Q: How can a small protein grip a mostly helical surface where greasy side chains lie among polar and charged ones, which are costly to take out of water? The target is the ribosomal processing cysteine protease Prp from Acholeplasmataceae, and the starting design is a 77-residue minibinder.

Target: MIKYQVLKKNDSITHVSVNGHALYDRSGKDIVCASVSTAIIVTVNALEALGQNQTIDFVIEEGNFKLDVKNSNDIVNGLLNNLEYTLDELKKQYPKYIKNQKER

Starting binder: HLKEFIKRNYEHVMEVVKDDEEFAEELEEIAEEYLERLEEAEENGGDEGEEKAIFIAFTAALLRIILKFAKKPKKSQ

Predicted starting complex, target first:
Amino acid sequence: MIKYQVLKKNDSITHVSVNGHALYDRSGKDIVCASVSTAIIVTVNALEALGQNQTIDFVIEEGNFKLDVKNSNDIVNGLLNNLEYTLDELKKQYPKYIKNQKER
Amino acid sequence: HLKEFIKRNYEHVMEVVKDDEEFAEELEEIAEEYLERLEEAEENGGDEGEEKAIFIAFTAALLRIILKFAKKPKKSQ
Repeated sequence: MIKYQVLKKNDSITHVSVNGHALYDRSGKDIVCASVSTAIIVTVNALEALGQNQTIDFVIEEGNFKLDVKNSNDIVNGLLNNLEYTLDELKKQYPKYIKNQKER
Repeated sequence: HLKEFIKRNYEHVMEVVKDDEEFAEELEEIAEEYLERLEEAEENGGDEGEEKAIFIAFTAALLRIILKFAKKPKKSQ
């Protein structure tokens, strides 16, 4: 089970977390895990390339991703909105393996 | 600098889709297109805002390839 959470303030993303393992397929062939982890890596690489090292804090570990926005801007929001969209679409395709923890 | 990150992101996505020639070809075409767009922006005065917008669009295109690949039913190799 992969669980993700996106928190927002005034339509700006302030926090993204992604935790767990999908266990959809065997290690090395799990398309659900591979798709989620690649989307995270591409997004973080883009944030770094666009000079956002000081506007965000993040941790990437095996089965654990957390990102907090210190200073929101259009670059950070554009990239994180793309990540949220990607996670939402993956959840639609794999609803048994991905869950959005948006509910309080 | 942004060109180097395009190549790095290309490689990460290629590792996921490399066994599917259709998606590998689509990824390669997108990387080439966005490298060309970035070069044109640099030649036209180096507007940093335009270069950043192009790279953000490239990132979105990569994520859409990942989504299309993930939606493909797992059949035969």

A: It has to match both shape and chemistry, and this binder meets the surface with its first and third helices. All the structures and binding effects here are computed, and none is measured. Each candidate is compared with its parent, the best design so far.

Q: I'm curious whether Leu2Ala, in the binder's first helix, leaves the target bound more firmly than the parent does.

A: No, about as firmly, by prediction. Leu2 rests against target Ala49, and alanine gives up that contact. Among other shifts, binder Phe5 and Arg8 pick up contacts with target Asn45, which may compensate. Leu2 stays.

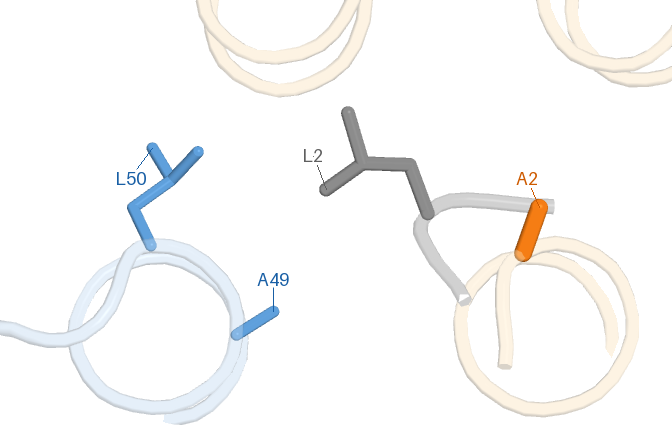
Leu2Ala near target Ala49 and Leu50, with the old side chain gray, the new one orange and target residues blue. Here and below, any dashes link polar atoms that lie close in one sampled model; a bond that most other predictions lack is treated as absent in the text.

Q: What happens to binding with Phe55Asn, in the third helix?

A: It likely goes down. The parent's ring covers target Ala46, Ala49 and Leu50, while the candidate cannot be placed reliably on the target. A small polar amide is presumably a poor match for that nonpolar patch.

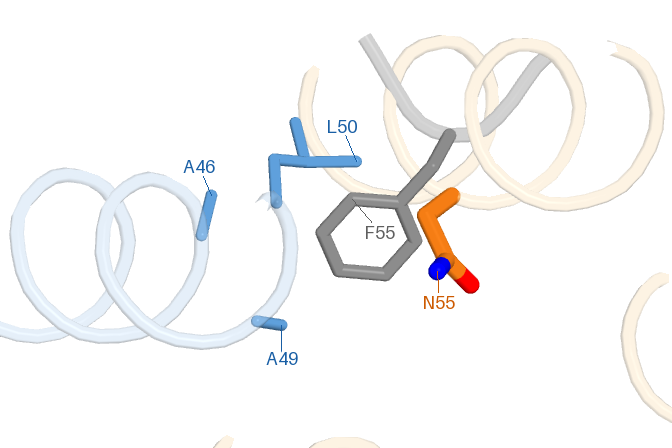
Phe55Asn beside target Ala46, Ala49 and Leu50.

Q: Explain briefly how His12Phe, in the first helix, changes binding.

A: It leaves predicted binding about as is. Histidine touches target Ile41, and phenylalanine reaches target Thr38 too. Binder Arg8 gains a salt bridge to target Glu48, while binder Ile56 loses target Ile75. The parent is kept.

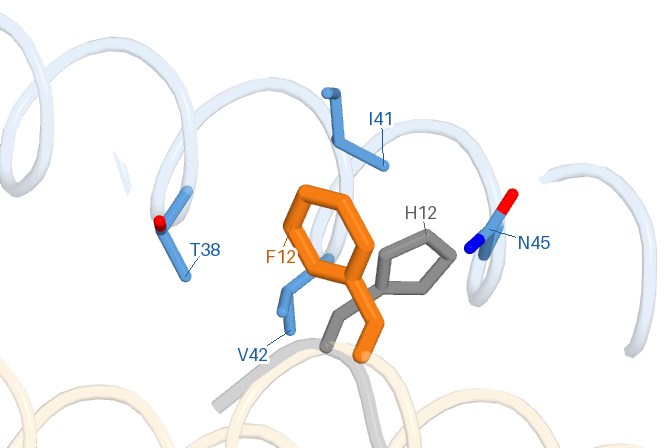
His12Phe with target Thr38, Ile41, Val42 and Asn45.

Q: If the parent acquires Phe5Met, which direction does binding move?

A: Sharply downward, most likely. Phe5, in the first helix, lies against target Ala49, and with methionine no dependable bound arrangement emerges. Both side chains are hydrophobic, so the ring's flat, rigid shape may be what matters.

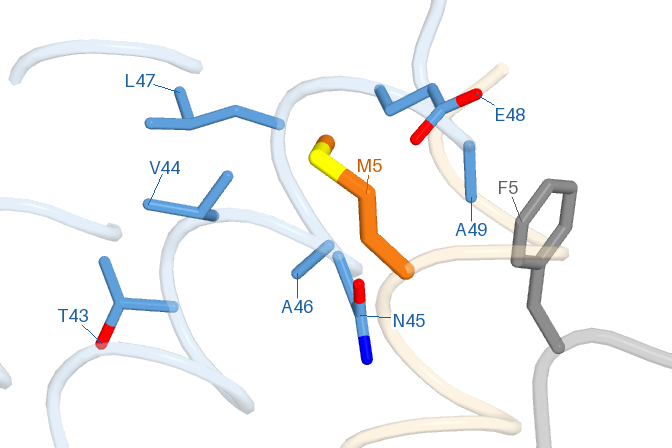
Phe5Met laid onto the parent's pose, with target residues Thr43 through Ala49.

Q: True or false: with Val13Leu, the binder no longer binds as well as the parent.

A: True, it is predicted to bind less well. Val13, also in the first helix, only grazes target Thr38 and Val42, and the candidate's placement is uncertain. The longer leucine may not fit, though such light contacts don't settle the cause.

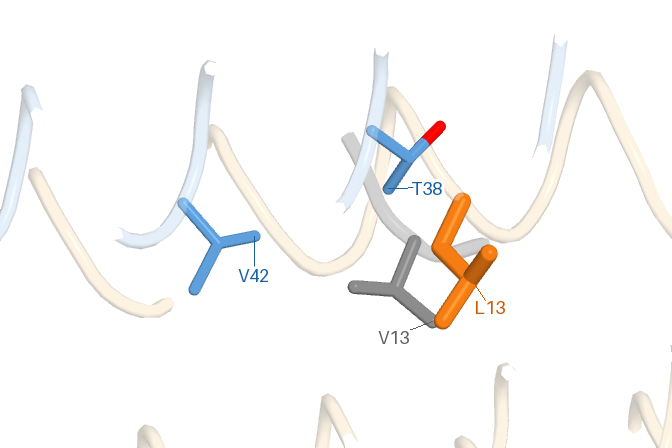
Val13Leu near target Thr38 and Val42.

Q: True or false: the Phe55Leu candidate would outperform the parent in binding.

A: False, the two are expected to tie, so Phe55 stays. Leucine keeps target Leu50 but lets go of Ala46 and Ala49. Elsewhere in the binder, Phe5 and Leu63 gain contacts and Ile56 loses them. Set beside asparagine, this suggests that position 55 needs nonpolar character more than a ring.

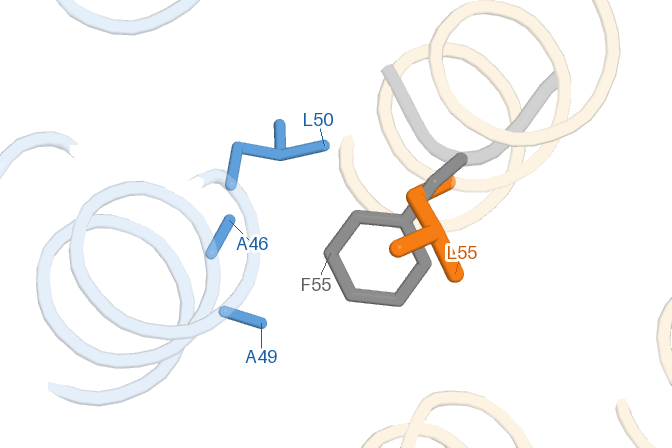
Phe55Leu beside target Ala46, Ala49 and Leu50.

Q: Does Leu63Trp, in the third helix, leave the target held more firmly?

A: No, far less firmly, the predictions say. Leu63 sits against target Ala39 and Asn82, in the middle of the interface. The candidate has no credible docked position, plausibly because the bulky indole cannot fit where leucine does.

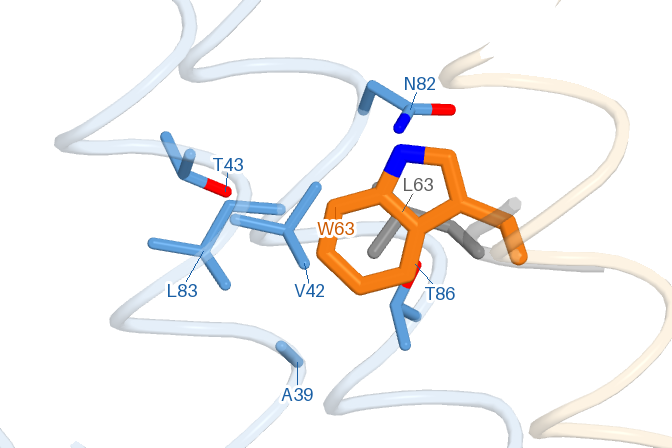
Leu63Trp among target Ala39, Val42, Thr43, Asn82, Leu83 and Thr86.

Q: What happens to binding in the Ala70Met candidate?

A: It likely goes up a great deal. Ala70, late in the third helix, offers only a backbone hydrogen bond to target Tyr94. Methionine keeps that bond and nestles among target Ile31, Val32, Ser35, Leu90 and Tyr94. Its long, flexible side chain seems to fill a largely hydrophobic hollow, outweighing the packing lost by binder Ile56 on target Ile75 and by binder Lys71 on target Gln93. This candidate becomes the parent.

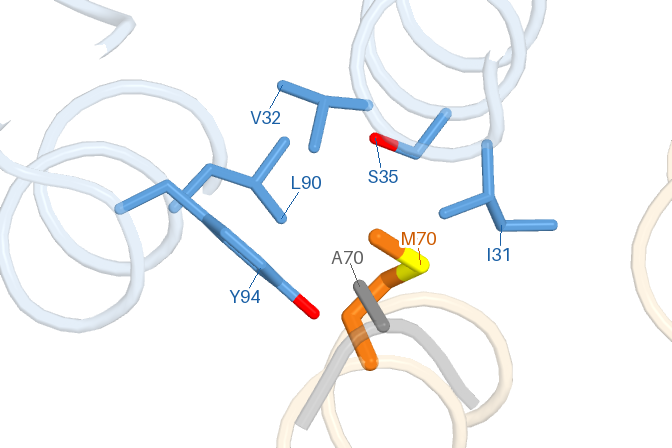
Ala70Met among target Ile31, Val32, Ser35, Leu90 and Tyr94.

Q: How does Ala60Val change binding?

A: It boosts predicted binding. Both residues merely brush target Asn82 from the third helix, but binder Leu63 now also meets target Val42. The added bulk may help seat the helix, although the contact at position 60 explains little by itself. Val60 is carried forward.

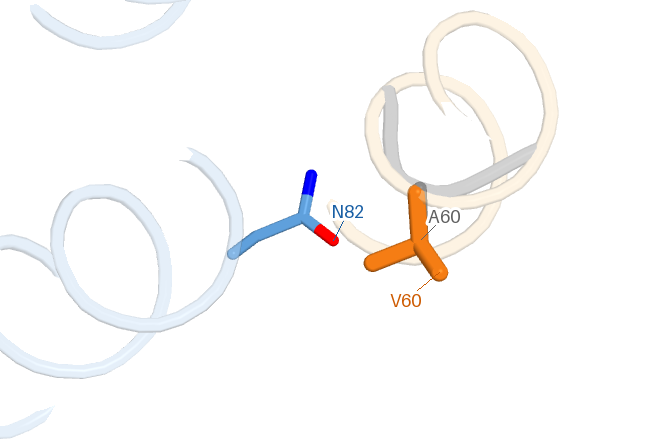
Ala60Val next to target Asn82.

Q: Suppose this parent acquires Lys74Arg. Which way does binding move?

A: Probably nowhere; the prediction is flat. Near the end of the third helix, lysine skims target Tyr94, and arginine skims both Tyr94 and Tyr24. Such glancing contacts apparently add little, and Lys74 stays.

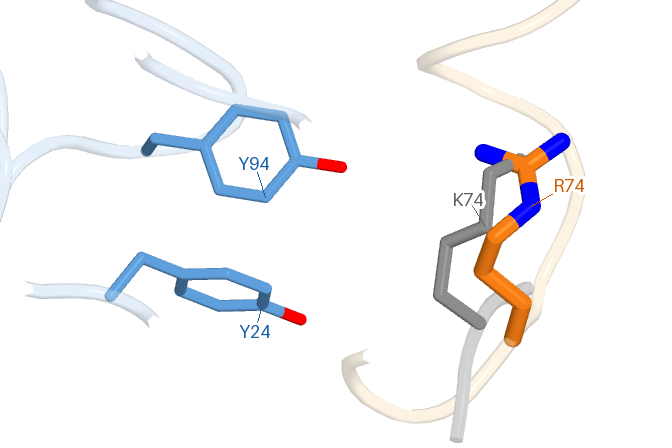
Lys74Arg near target Tyr24 and Tyr94.

Q: True or false: with Met70Asn, the binder no longer matches the parent's binding.

A: False; in the model it binds about as well. Asparagine loses target Ile31 and Val32 but still lies against Leu90 and Tyr94. It hydrogen-bonds to target Ser35 and Tyr94, with a backbone bond to Gln93, and binder Arg8 gains a bond to target Asn45. Well-placed polar bonds appear to make up for the lost packing. The parent keeps Met70.

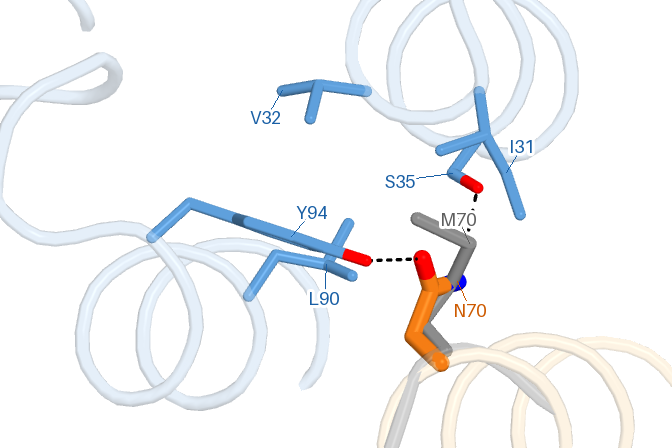
Met70Asn among target Ile31, Val32, Ser35, Leu90 and Tyr94.

Q: True or false: Ile56Leu would outperform the parent.

A: False, it is predicted to underperform by a wide margin. Ile56, in the third helix, presses on target Leu50, and the leucine candidate finds no trustworthy binding mode. The two are isomers, so the position of the branch probably matters, either to the interface or to the binder's own packing.

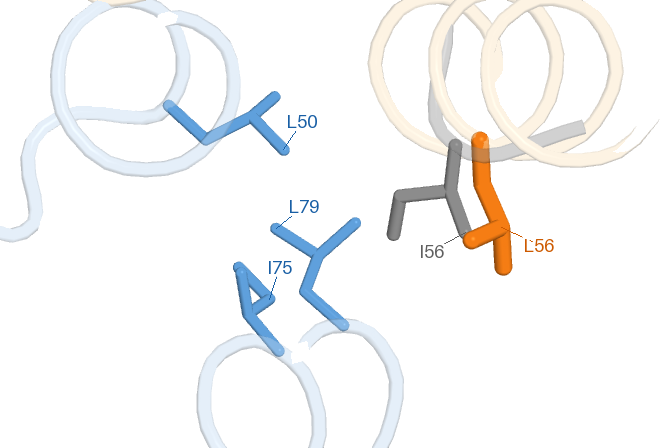
Ile56Leu laid onto the parent's pose, with target Leu50, Ile75 and Leu79.

Q: I wonder whether Leu62His, also in the third helix, gives a firmer hold than the parent has.

A: No, the computed hold is much weaker. Leu62 lightly touches target Val42, and histidine makes no lasting target contact. Binder Arg64 gains a hydrogen bond to target Asn82 as binder Leu63 slips off that residue. Leucine may be supporting the packing around it in a way a polar ring cannot.

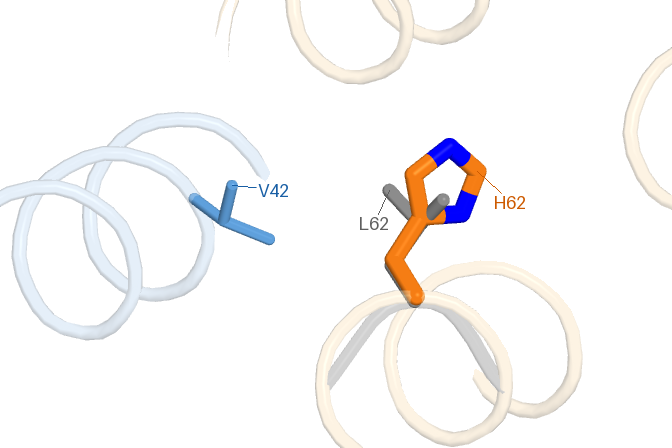
Leu62His next to target Val42.

Q: And what happens to binding with Leu62Lys?

A: It likely drops steeply. In place of leucine's light touch on target Val42, there is no reliable complex to inspect. Burying a charge is costly, and together with histidine this suggests that the position needs a hydrophobic side chain.

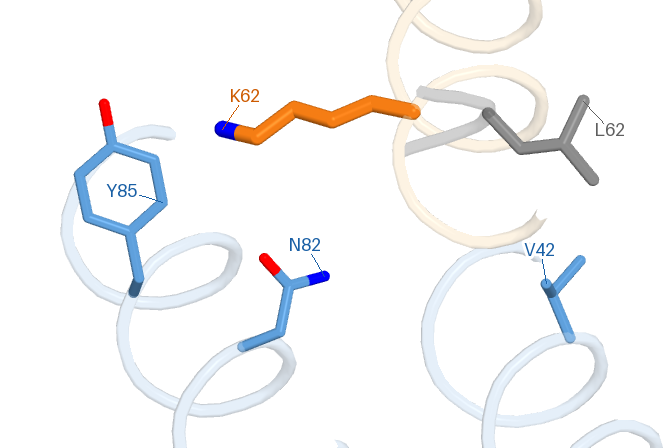
Leu62Lys with target Val42, Asn82 and Tyr85.

Q: Explain how His12Leu and Pro73Val together change binding.

A: They boost modelled binding, and both enter the parent. Leu12 keeps histidine's contact with target Ile41 and adds Val42, a natural pairing of aliphatic groups. In the third helix, Pro73 has no stable target contact, whereas Val73 grazes target Tyr24, Ile31 and Tyr94. Binder Lys74 gains packing and a backbone hydrogen bond with target Tyr94, perhaps because removing proline frees the backbone, while binder Lys71 loses its salt bridge to target Glu89. Neither mutation appears alone, so the credit cannot be divided.

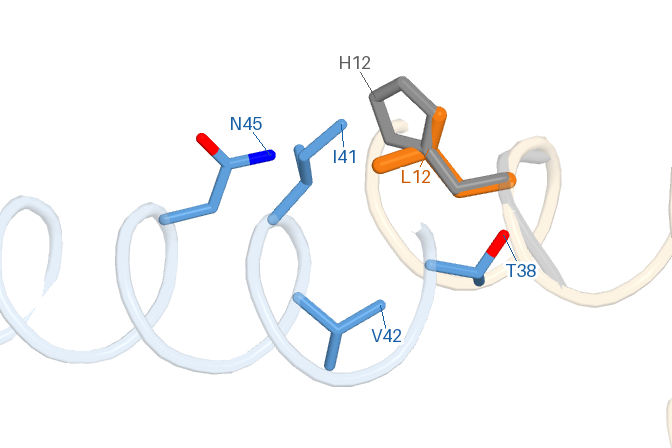
His12Leu with target Thr38, Ile41, Val42 and Asn45.

Q: If the parent takes on Lys52Gln, where does binding go?

A: It is expected to stay flat. Either side chain leans on target Leu50 from early in the third helix, so the contact probably relies on the carbon stem they share more than on charge. Lys52 stays.

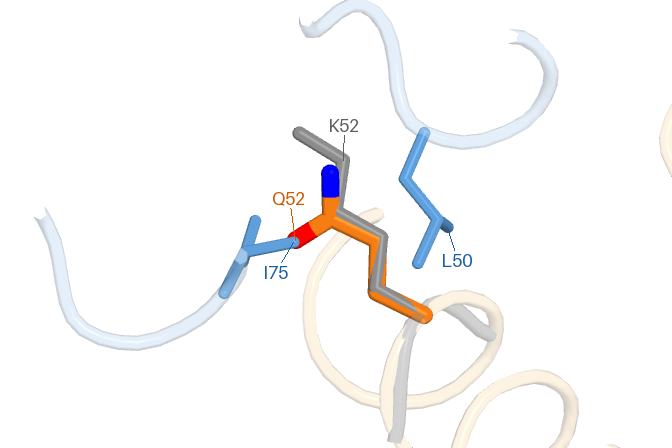
Lys52Gln near target Leu50 and Ile75.

Q: True or false: with Asn44Gln, the binder no longer binds as well as the parent.

A: False; predicted binding is about the same. Position 44 is in the binder's second helix, where neither amide keeps in contact with the target. The parent is unchanged.

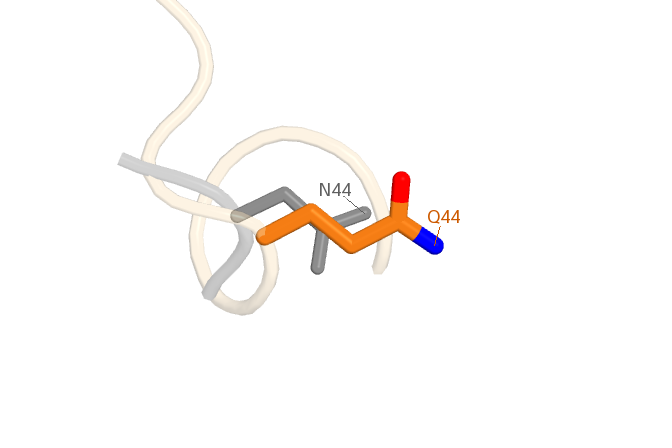
Asn44Gln, with no target residue close enough to be drawn.

Q: Which design is best overall?

A: The one carrying His12Leu, Ala60Val, Ala70Met and Pro73Val. It is predicted to bind far better than the start, and its interface is modelled with confidence.

Final binder: HLKEFIKRNYELVMEVVKDDEEFAEELEEIAEEYLERLEEAEENGGDEGEEKAIFIAFTVALLRIILKFMKKVKKSQ

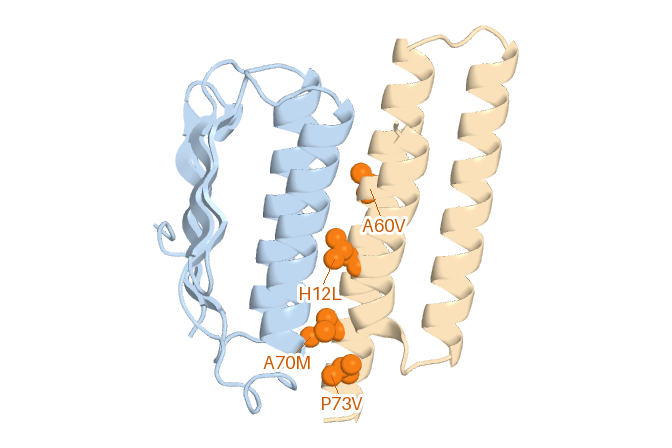
The whole final complex, with the target pale blue, the binder pale orange and the side chains that differ from the start as orange spheres.

Q: So what does this target want from a binder?

A: The predictions favor a closely fitted, mostly hydrophobic face on two helices. On the binder's first helix, Phe5 covers target Asn45, Glu48 and Ala49, Asn9 hydrogen-bonds to target Asn45 and the Val42 backbone, and Leu12 meets target Ile41 and Val42. On the third, Phe55, Ile56, Thr59, Leu63, Ile66, Leu67 and Phe69 form a strip running from target Leu50 to Ile31.

The largest predicted gain comes at binder position 70, from a side chain that reaches toward target Ser35, Leu90 and Tyr94. Methionine does so by packing, and asparagine does about as well with hydrogen bonds. Valine is favored over alanine at 60, as is the pair of Leu12 and Val73 over the starting residues. Binder positions 2, 44, 52 and 74 tolerate the mutations tried, and 55 accepts leucine.

The predictions argue against polar or charged replacements at 55 and 62, and against tryptophan's bulk at 63. They also prefer phenylalanine to methionine at 5, valine to leucine at 13 and isoleucine to leucine at 56, so a hydrophobic side chain still needs a shape that suits its position.